Client: The target is a response regulator receiver from Chloroflexaceae, possibly one domain of a larger protein.

Target sequence: MADSDILLIEDSPSQALNFRLMLERAGYQVQVAPDGLTGWRTARTQLPRMILLDIDLPALDGFQVLSRLKRDQQTRNIPVVMLTHRDRIDSVQRALDLGANDYLFKDDVPYELLNVVSQILALSGQE

Starting minibinder: SAKEAARAILEEIKELLDELKEKLEELKEEFEEEPSEEVERAIEELKDTALDVLEPLKYIAREGGLMDEVFGNIKEVYHVMAAAERAIERARQ

Computed backbone of the complex, before any changes:
């Protein structure tokens, strides 16, 4: 069964397309989930190598998604990188407390996304 | 030795993060005891500095395989930054 490398949980279609194209151009297989519930279900069934989770999901609390991912036996070992903004210090603090493995500011995505992804996947998997 | 060099880098990163945390905590406590625009400004400047420094330090730690060793320190800095923000917000109420 073909597994995705990266699950991107992002409700903005334009941001999701932008991040997906960057990652696919670098050779990663990417699945996009447009909301937290779909994202959580996809993570359980596809067991991606890592998750990029937008903290600013409008309908579903992204912290609740993160908490569920880290409490679930099937998904708790999948590294989660939170996508957030530099001016949201309280959101970063809470995501880290809930078990996020890293964070990445959206303004830094053009310069750092591929570096963060490649290093997370190298650390979490020896494949 | 390479082992000694890697440990020295780790200790420098941890010391810097601890210094940032300690200074933020000192300013937060000073602000809580006697709010002032001067201390608030000092907090904001140190927060900006911490944010500018944390990202390169994360990159260095990750490149060296040291992220697990310093992630707790990073969390502590964010904890104090968030607490300082809340203290300022409460004073503005």
């Amino acid at each position: 069964m073909a597994d995705s490398d990266i699950l991107l949980i992002e409700d903005s279609p334009s941001q999701a397309l932008n991040f997906r194209l960057m990652l696919e151009r670098a050779g990663y297989q990417v699945q996009v989930a447009p909301d937290g519930l779909t994202g959580w279900r996809t993570a359980r069934t596809q067991l991606p190598r890592m998750i990029l989770l937008d903290i600013d999901l409008p309908a579903l609390d992204g912290f609740q998604v993160l908490s569920r991912l880290k409490r679930d036996q099937q998904t708790r070992n999948i590294p989660v990188v939170m996508l957030t903004h530099r001016d949201r210090i309280d959101s970063v603090q809470r995501a880290l407390d809930l078990g996020a493995n890293d964070y990445l500011f959206k303004d830094d995505v053009p310069y750092e996304l591929l570096n963060v992804v490649s290093q997370i996947l190298a650390l979490s998997g020896q494949e | 030795s390479a082992k000694e060099a890697a440990r020295a880098i780790l200790e420098e990163i941890k010391e810097l993060l601890d210094e940032l945390k300690e200074k933020l905590e000192e300013l937060k406590e000073e602000f809580e005891e006697e709010p002032s625009e001067e201390v608030e400004r000092a907090i904001e400047e140190l927060k900006d500095t911490a944010l500018d420094v944390l990202e390169p330090l994360k990159y260095i730690a990750r490149e060296g395989g040291l992220m697990d060793e310093v992630f707790g320190n990073i969390k502590e800095v964010y904890h104090v930054m968030a607490a300082a923000e809340r203290a300022i917000e409460r004073a503005r109420q």

What is the site like?

Consultant: It spans target helices and strands, mixing hydrophobic Ile89, Leu96 and Tyr103 with acidic Asp90, Asp97 and Asp102. The binder's second and third helices face it. Every structure and effect here is predicted, and none is measured.

Client: Take binder Thr49 to Ala, Leu51 to Trp and Glu85 to Asp. Thr49 has no lasting contact; the others touch target Ile89.

Consultant: Predicted affinity is much lower. No reliable pose emerges, so the cause is unclear. The starting design remains the incumbent, the best so far.

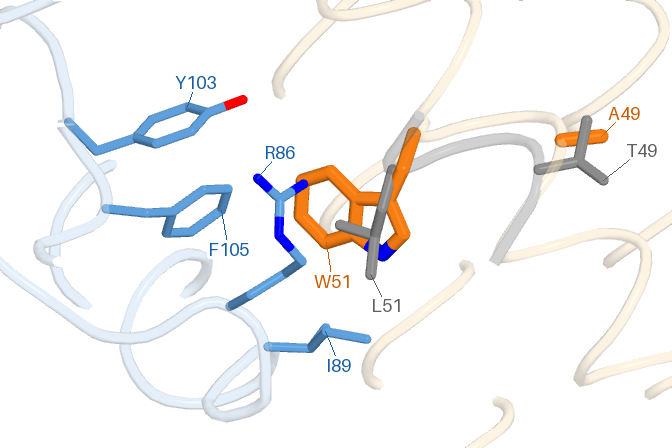
Leu51 to Trp and Thr49 to Ala, overlaid on the earlier pose near target Ile89 and Phe105, with old side chains gray, new ones orange and target residues blue. Here and below, any dashes link polar atoms that lie close in one sampled model; the discussion ignores those that don't recur across predictions.

Client: What about Lys58 to Tyr, Arg62 to His and Ile74 to Leu? The first two form salt bridges with target Asp102, while Ile74 grazes Tyr103.

Consultant: The modelled interaction gets far weaker, with no dependable pose. Losing both positive charges beside Asp102 is a plausible cause.

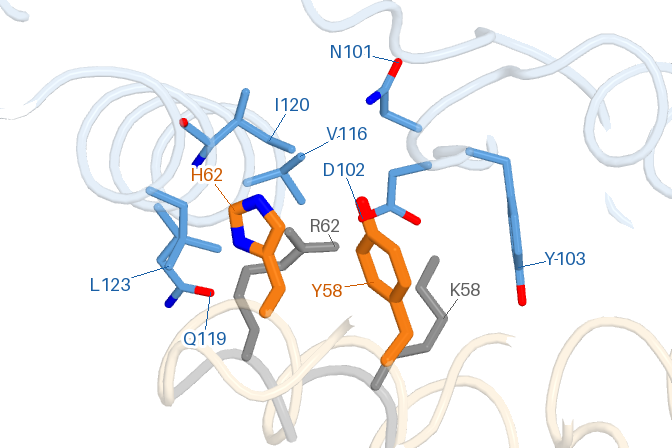
Lys58 to Tyr and Arg62 to His, overlaid near target Asp102 and Gln119.

Client: And Leu51 to Phe, Leu54 to Asp and Met81 to Lys? Leu51 and Met81 rest against target Ile89; Leu54 lacks steady contacts.

Consultant: Predicted affinity is far lower and the placement uncertain. Two new charges may suit these hydrophobic surroundings poorly.

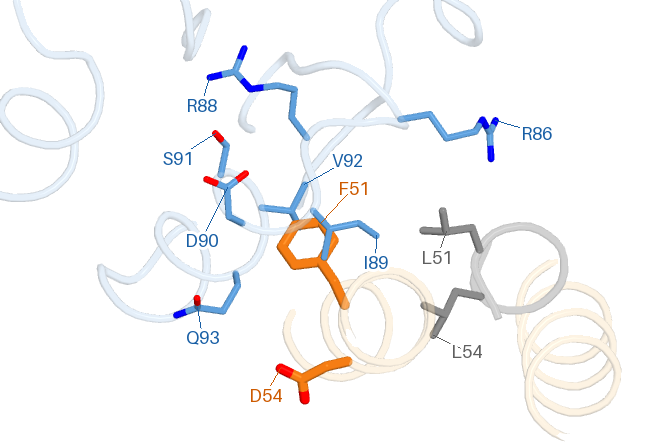
Leu51 to Phe and Leu54 to Asp, overlaid near target Arg86 and Ile89.

Client: Consider Lys47 to Phe, Leu51 to Trp and Lys58 to Arg. Lys47 brushes target Ile89, Leu51 lies against it, and Lys58 engages Asp102 and Tyr103.

Consultant: The modelled interaction gets much stronger, making this the incumbent. Phe47 covers Ile89, and Trp51 spreads across target Arg86, Ile89 and Phe105. Arg58 keeps the salt bridge and backbone hydrogen bond, adding another hydrogen bond to Tyr103. Binder Tyr59 gains contact with Gln119, while Glu55 releases Tyr103 and Phe105. Broader aromatic packing and extra hydrogen bonding probably help, though no substitution is isolated.

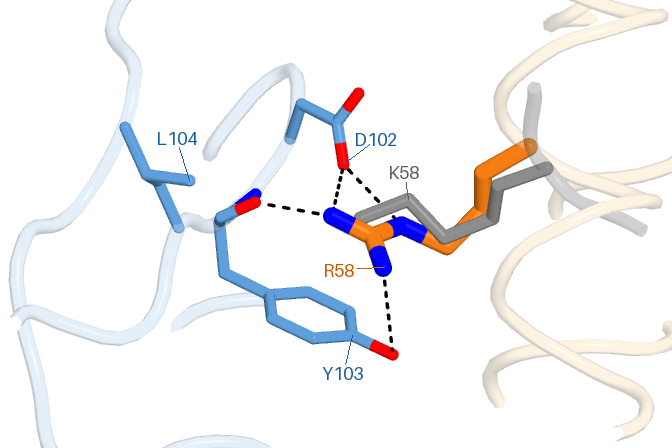
Lys58 to Arg beside target Asp102 and Tyr103.

Client: From there, Arg58 to Gln, Phe71 to Ala and Tyr78 to Phe? Arg58 holds target Asp102, Phe71 touches Leu96, and Tyr78 hydrogen-bonds to Tyr103 amid Ile89, Val92, Gln93 and Leu96.

Consultant: Predicted affinity is much lower, without a trustworthy pose. A charge, a hydrophobic contact and a hydroxyl disappear together; any could matter.

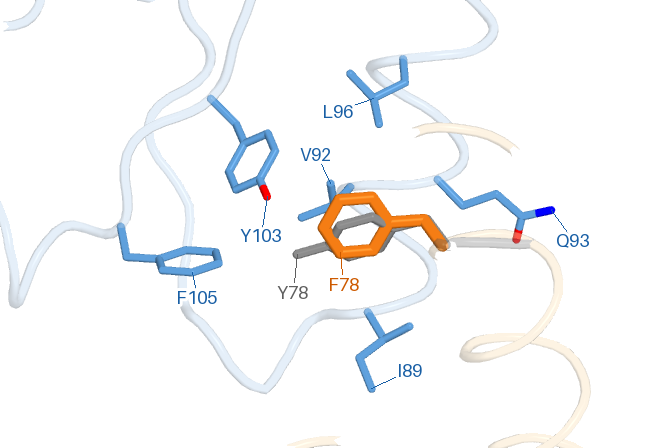
Tyr78 to Phe, overlaid near target Val92 and Tyr103.

Client: How about Trp51 to Asn, His79 to Arg and binder Arg86 to Tyr? Trp51 covers target Ile89 and Phe105, His79 hydrogen-bonds to Asp97, and binder Arg86 skims Gln93.

Consultant: A far weaker interaction is modelled, and the pose is unresolved. Small, polar Asn probably cannot replace the tryptophan's broad surface.

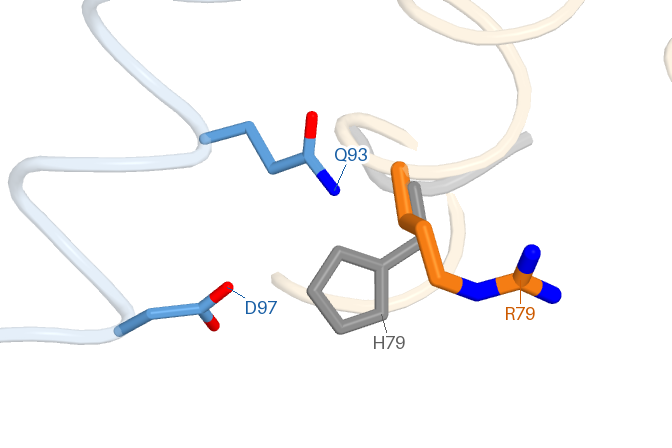
His79 to Arg, overlaid near target Gln93 and Asp97.

Client: Try Arg62 to Ile, Lys75 to Gly and binder Arg86 to Gln. Arg62 binds target Asp102 and Gln119, Lys75 touches Leu96, and Arg86 grazes Gln93.

Consultant: Predicted affinity is far lower, with no convincing placement. Ile cannot form a salt bridge, and Gly may loosen the helix.

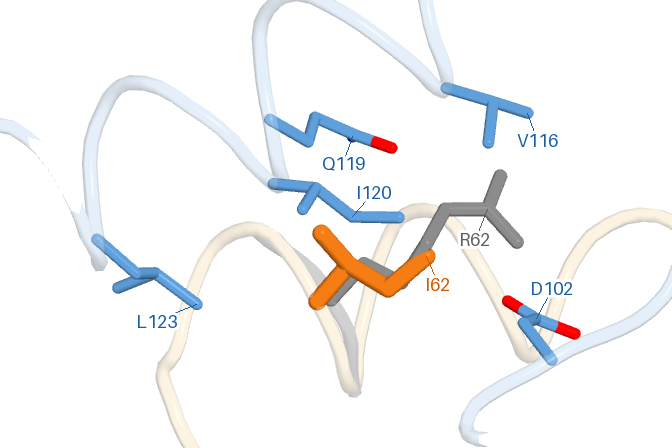
Arg62 to Ile, overlaid near target Asp102 and Gln119.

Client: What of Glu63 to Gln, Phe71 to Met and Ala82 to Glu? They contact target Gln119, Leu96 and Gln93, respectively.

Consultant: Predicted affinity is about the same, so the incumbent stays. Gln63 retains the hydrogen bond and Met71 the Leu96 contact, suggesting both are adequate replacements. Glu82 touches target Asp90, and binder Tyr78 loses Leu96.

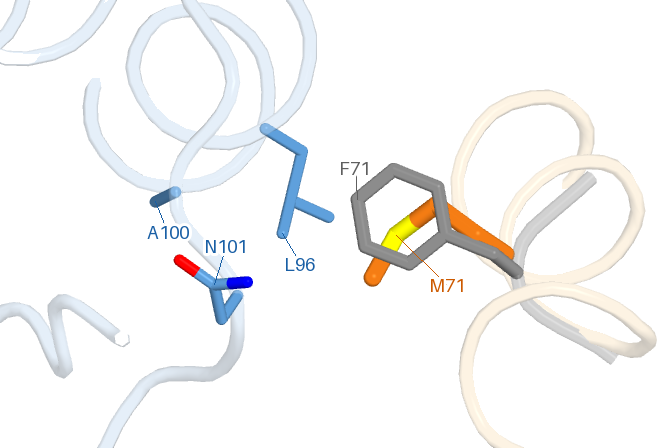
Phe71 to Met beside target Leu96.

Client: Now Leu54 to Val, Tyr78 to Leu and His79 to Leu? Leu54 brushes target Tyr103, while Tyr78 and His79 hydrogen-bond to Tyr103 and Asp97, respectively.

Consultant: The modelled interaction gets much weaker, leaving the pose in doubt. Leucine can make neither hydrogen bond, which may explain it.

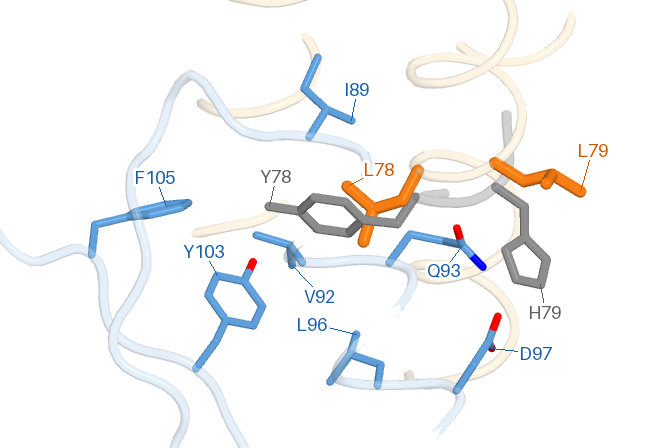
Tyr78 to Leu and His79 to Leu near target Tyr103 and Asp97.

Client: Suppose Phe71 to Leu, Tyr78 to Trp and Met81 to Tyr. Phe71 meets target Leu96; the others lean on Ile89.

Consultant: Predicted affinity is much lower, and no pose is dependable. Larger rings might crowd the target helix, and the Tyr78 hydroxyl is gone.

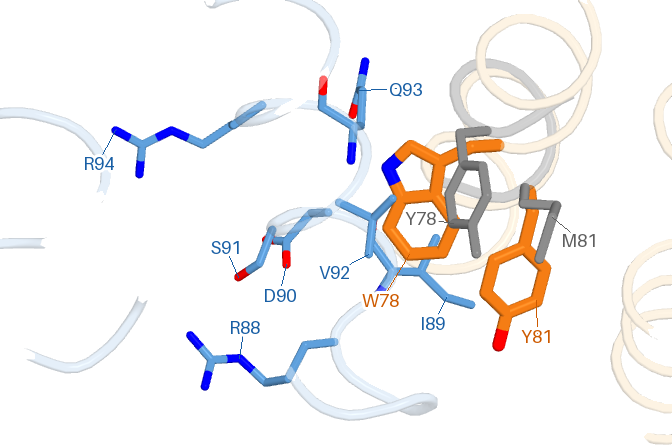
Tyr78 to Trp and Met81 to Tyr, overlaid near target Ile89 and Gln93.

Client: And Thr49 to Ala, Tyr78 to Ile and Glu85 to Asn? Thr49 has no regular partner; the others touch target Ile89.

Consultant: The interaction is modelled as far weaker, its geometry uncertain. Ile lacks the ring and hydroxyl that seem to suit position 78.

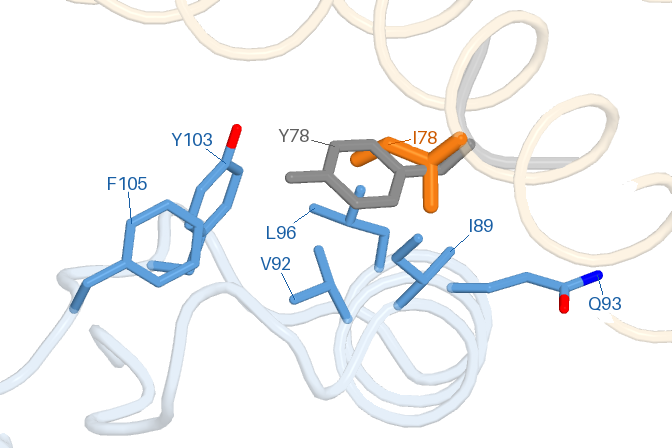
Tyr78 to Ile, overlaid near target Ile89 and Tyr103.

Client: Take Phe47 to Leu, Leu54 to Gly and Glu85 to Gln. Phe47 and Glu85 contact target Ile89, and Leu54 skims Tyr103.

Consultant: Much lower affinity is predicted, with no reliable pose. Gly may destabilize the second helix, while Leu offers Ile89 less surface.

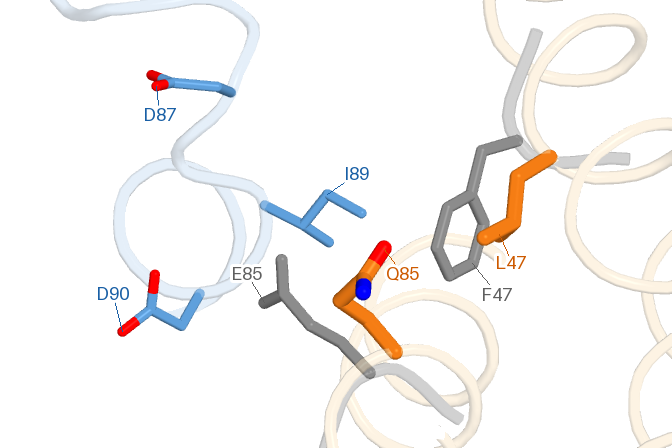
Glu85 to Gln and Phe47 to Leu near target Ile89 and Asp90.

Client: What about Phe47 to Tyr, Arg58 to His and Glu63 to Val? Their target partners include Ile89, Asp102 and Gln119, respectively.

Consultant: The modelled interaction gets far weaker, and placement is doubtful. Short, mostly neutral His probably loses the salt bridge, and Val cannot replace Glu63's hydrogen bond.

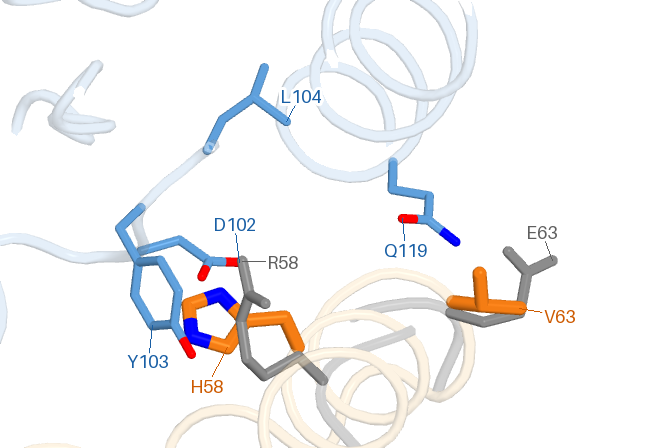
Arg58 to His and Glu63 to Val, overlaid near target Asp102 and Gln119.

Client: Consider Phe47 to Arg, Tyr78 to Phe and Glu85 to Asn, all currently touching target Ile89.

Consultant: Predicted affinity is far lower, without a settled pose. Every replacement of Tyr78 accompanies a large loss, suggesting its hydrogen bond matters, though it never changes alone.

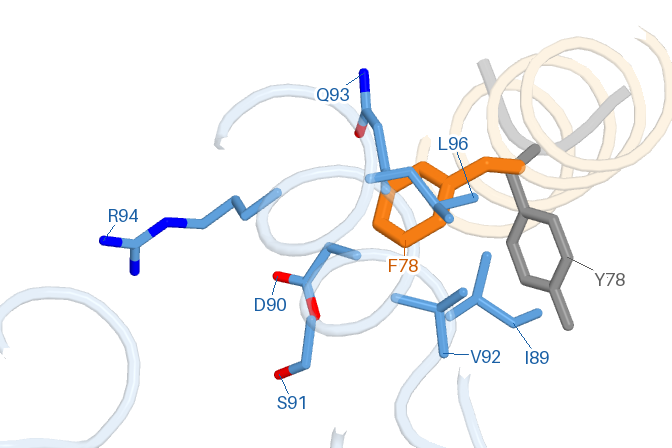
Tyr78 to Phe, overlaid near target Ile89 and Gln93.

Client: How about Ile9 to Val, Phe71 to Met and Glu85 to Asp? Ile9, on the first helix, has no steady target contact. Phe71 touches target Leu96, and Glu85 touches Ile89 near Asp90.

Consultant: Predicted affinity is higher, and this becomes the incumbent. Val9 still lacks steady contacts, Met71 keeps Leu96, and Asp85 keeps Ile89 without sitting close to Asp90. The shorter acid may ease repulsion, but it also appears in the much weaker first design, so credit remains uncertain.

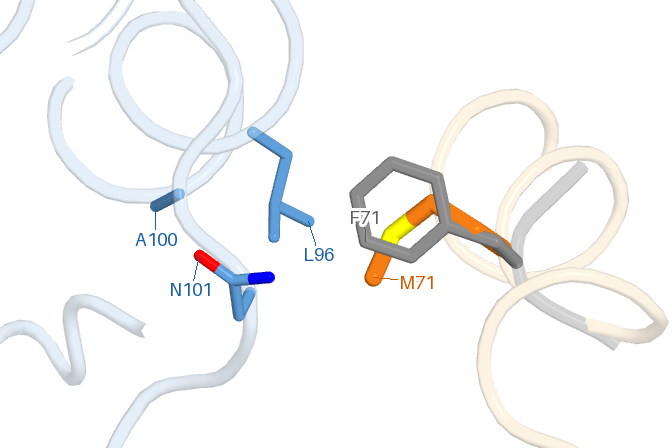
Phe71 to Met beside target Leu96 and Ala100.

Client: From that design, Trp51 to Leu, Met71 to Phe and Asp85 to Asn? Trp51 covers target Arg86, Ile89 and Phe105, Met71 meets Leu96, and Asp85 meets Ile89.

Consultant: The modelled interaction gets much weaker, and the binder sits differently. Leu51 only grazes target Arg86, Asp87 and Ile89; Phe71 moves to Leu104, Asp108, Glu112 and Val116; Asn85 hydrogen-bonds to Gln93. Losing the tryptophan may remove an anchor.

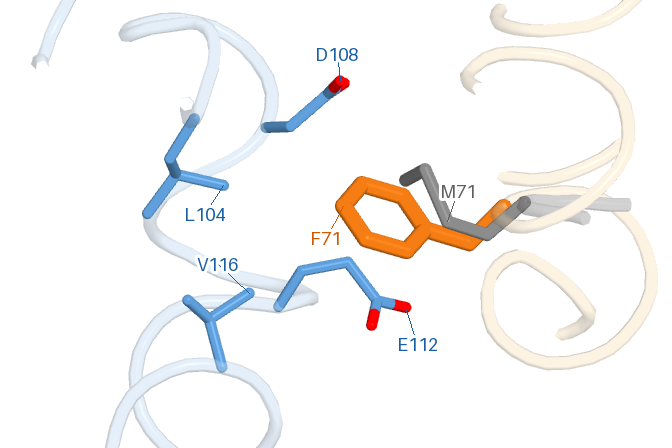
Met71 to Phe near target Leu104 and Val116, with the old binder overlaid on the new pose.

Client: Which design is best overall?

Consultant: The one carrying Val9, Phe47, Trp51, Arg58, Met71 and Asp85. Its interface is confidently modelled, and its predicted affinity is much higher than at the start.

Final sequence: SAKEAARAVLEEIKELLDELKEKLEELKEEFEEEPSEEVERAIEELFDTAWDVLEPLRYIAREGGLMDEVMGNIKEVYHVMAAADRAIERARQ

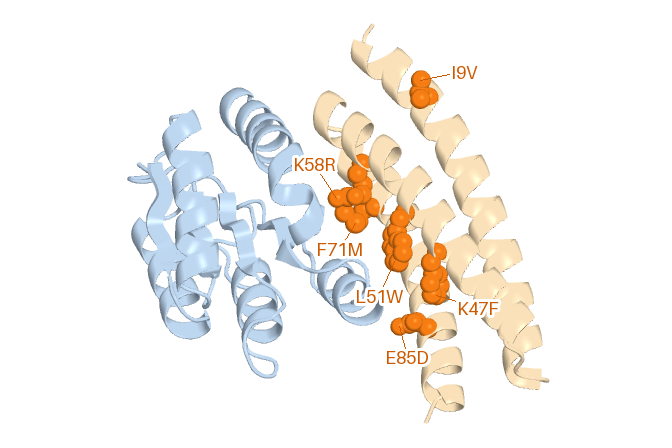
The final complex, target pale blue and binder pale orange, with changed side chains as orange spheres.

Client: What does this target want from a binder?

Consultant: The predictions favor aromatic Phe47 and Trp51 over target Ile89, helped by Met81, and long, positive side chains at 58 and 62 for Asp102. They favor Tyr78 and His79 hydrogen-bonding to target Tyr103 and Asp97, a polar residue at 63 for Gln119, and Met or Phe at 71 against Leu96. At 85, a short acid may suit the space near target Asp90. They disfavor removing those salt bridges, replacing Tyr78, shrinking Trp51 or putting glycine in the helices, although these lessons all come from grouped substitutions.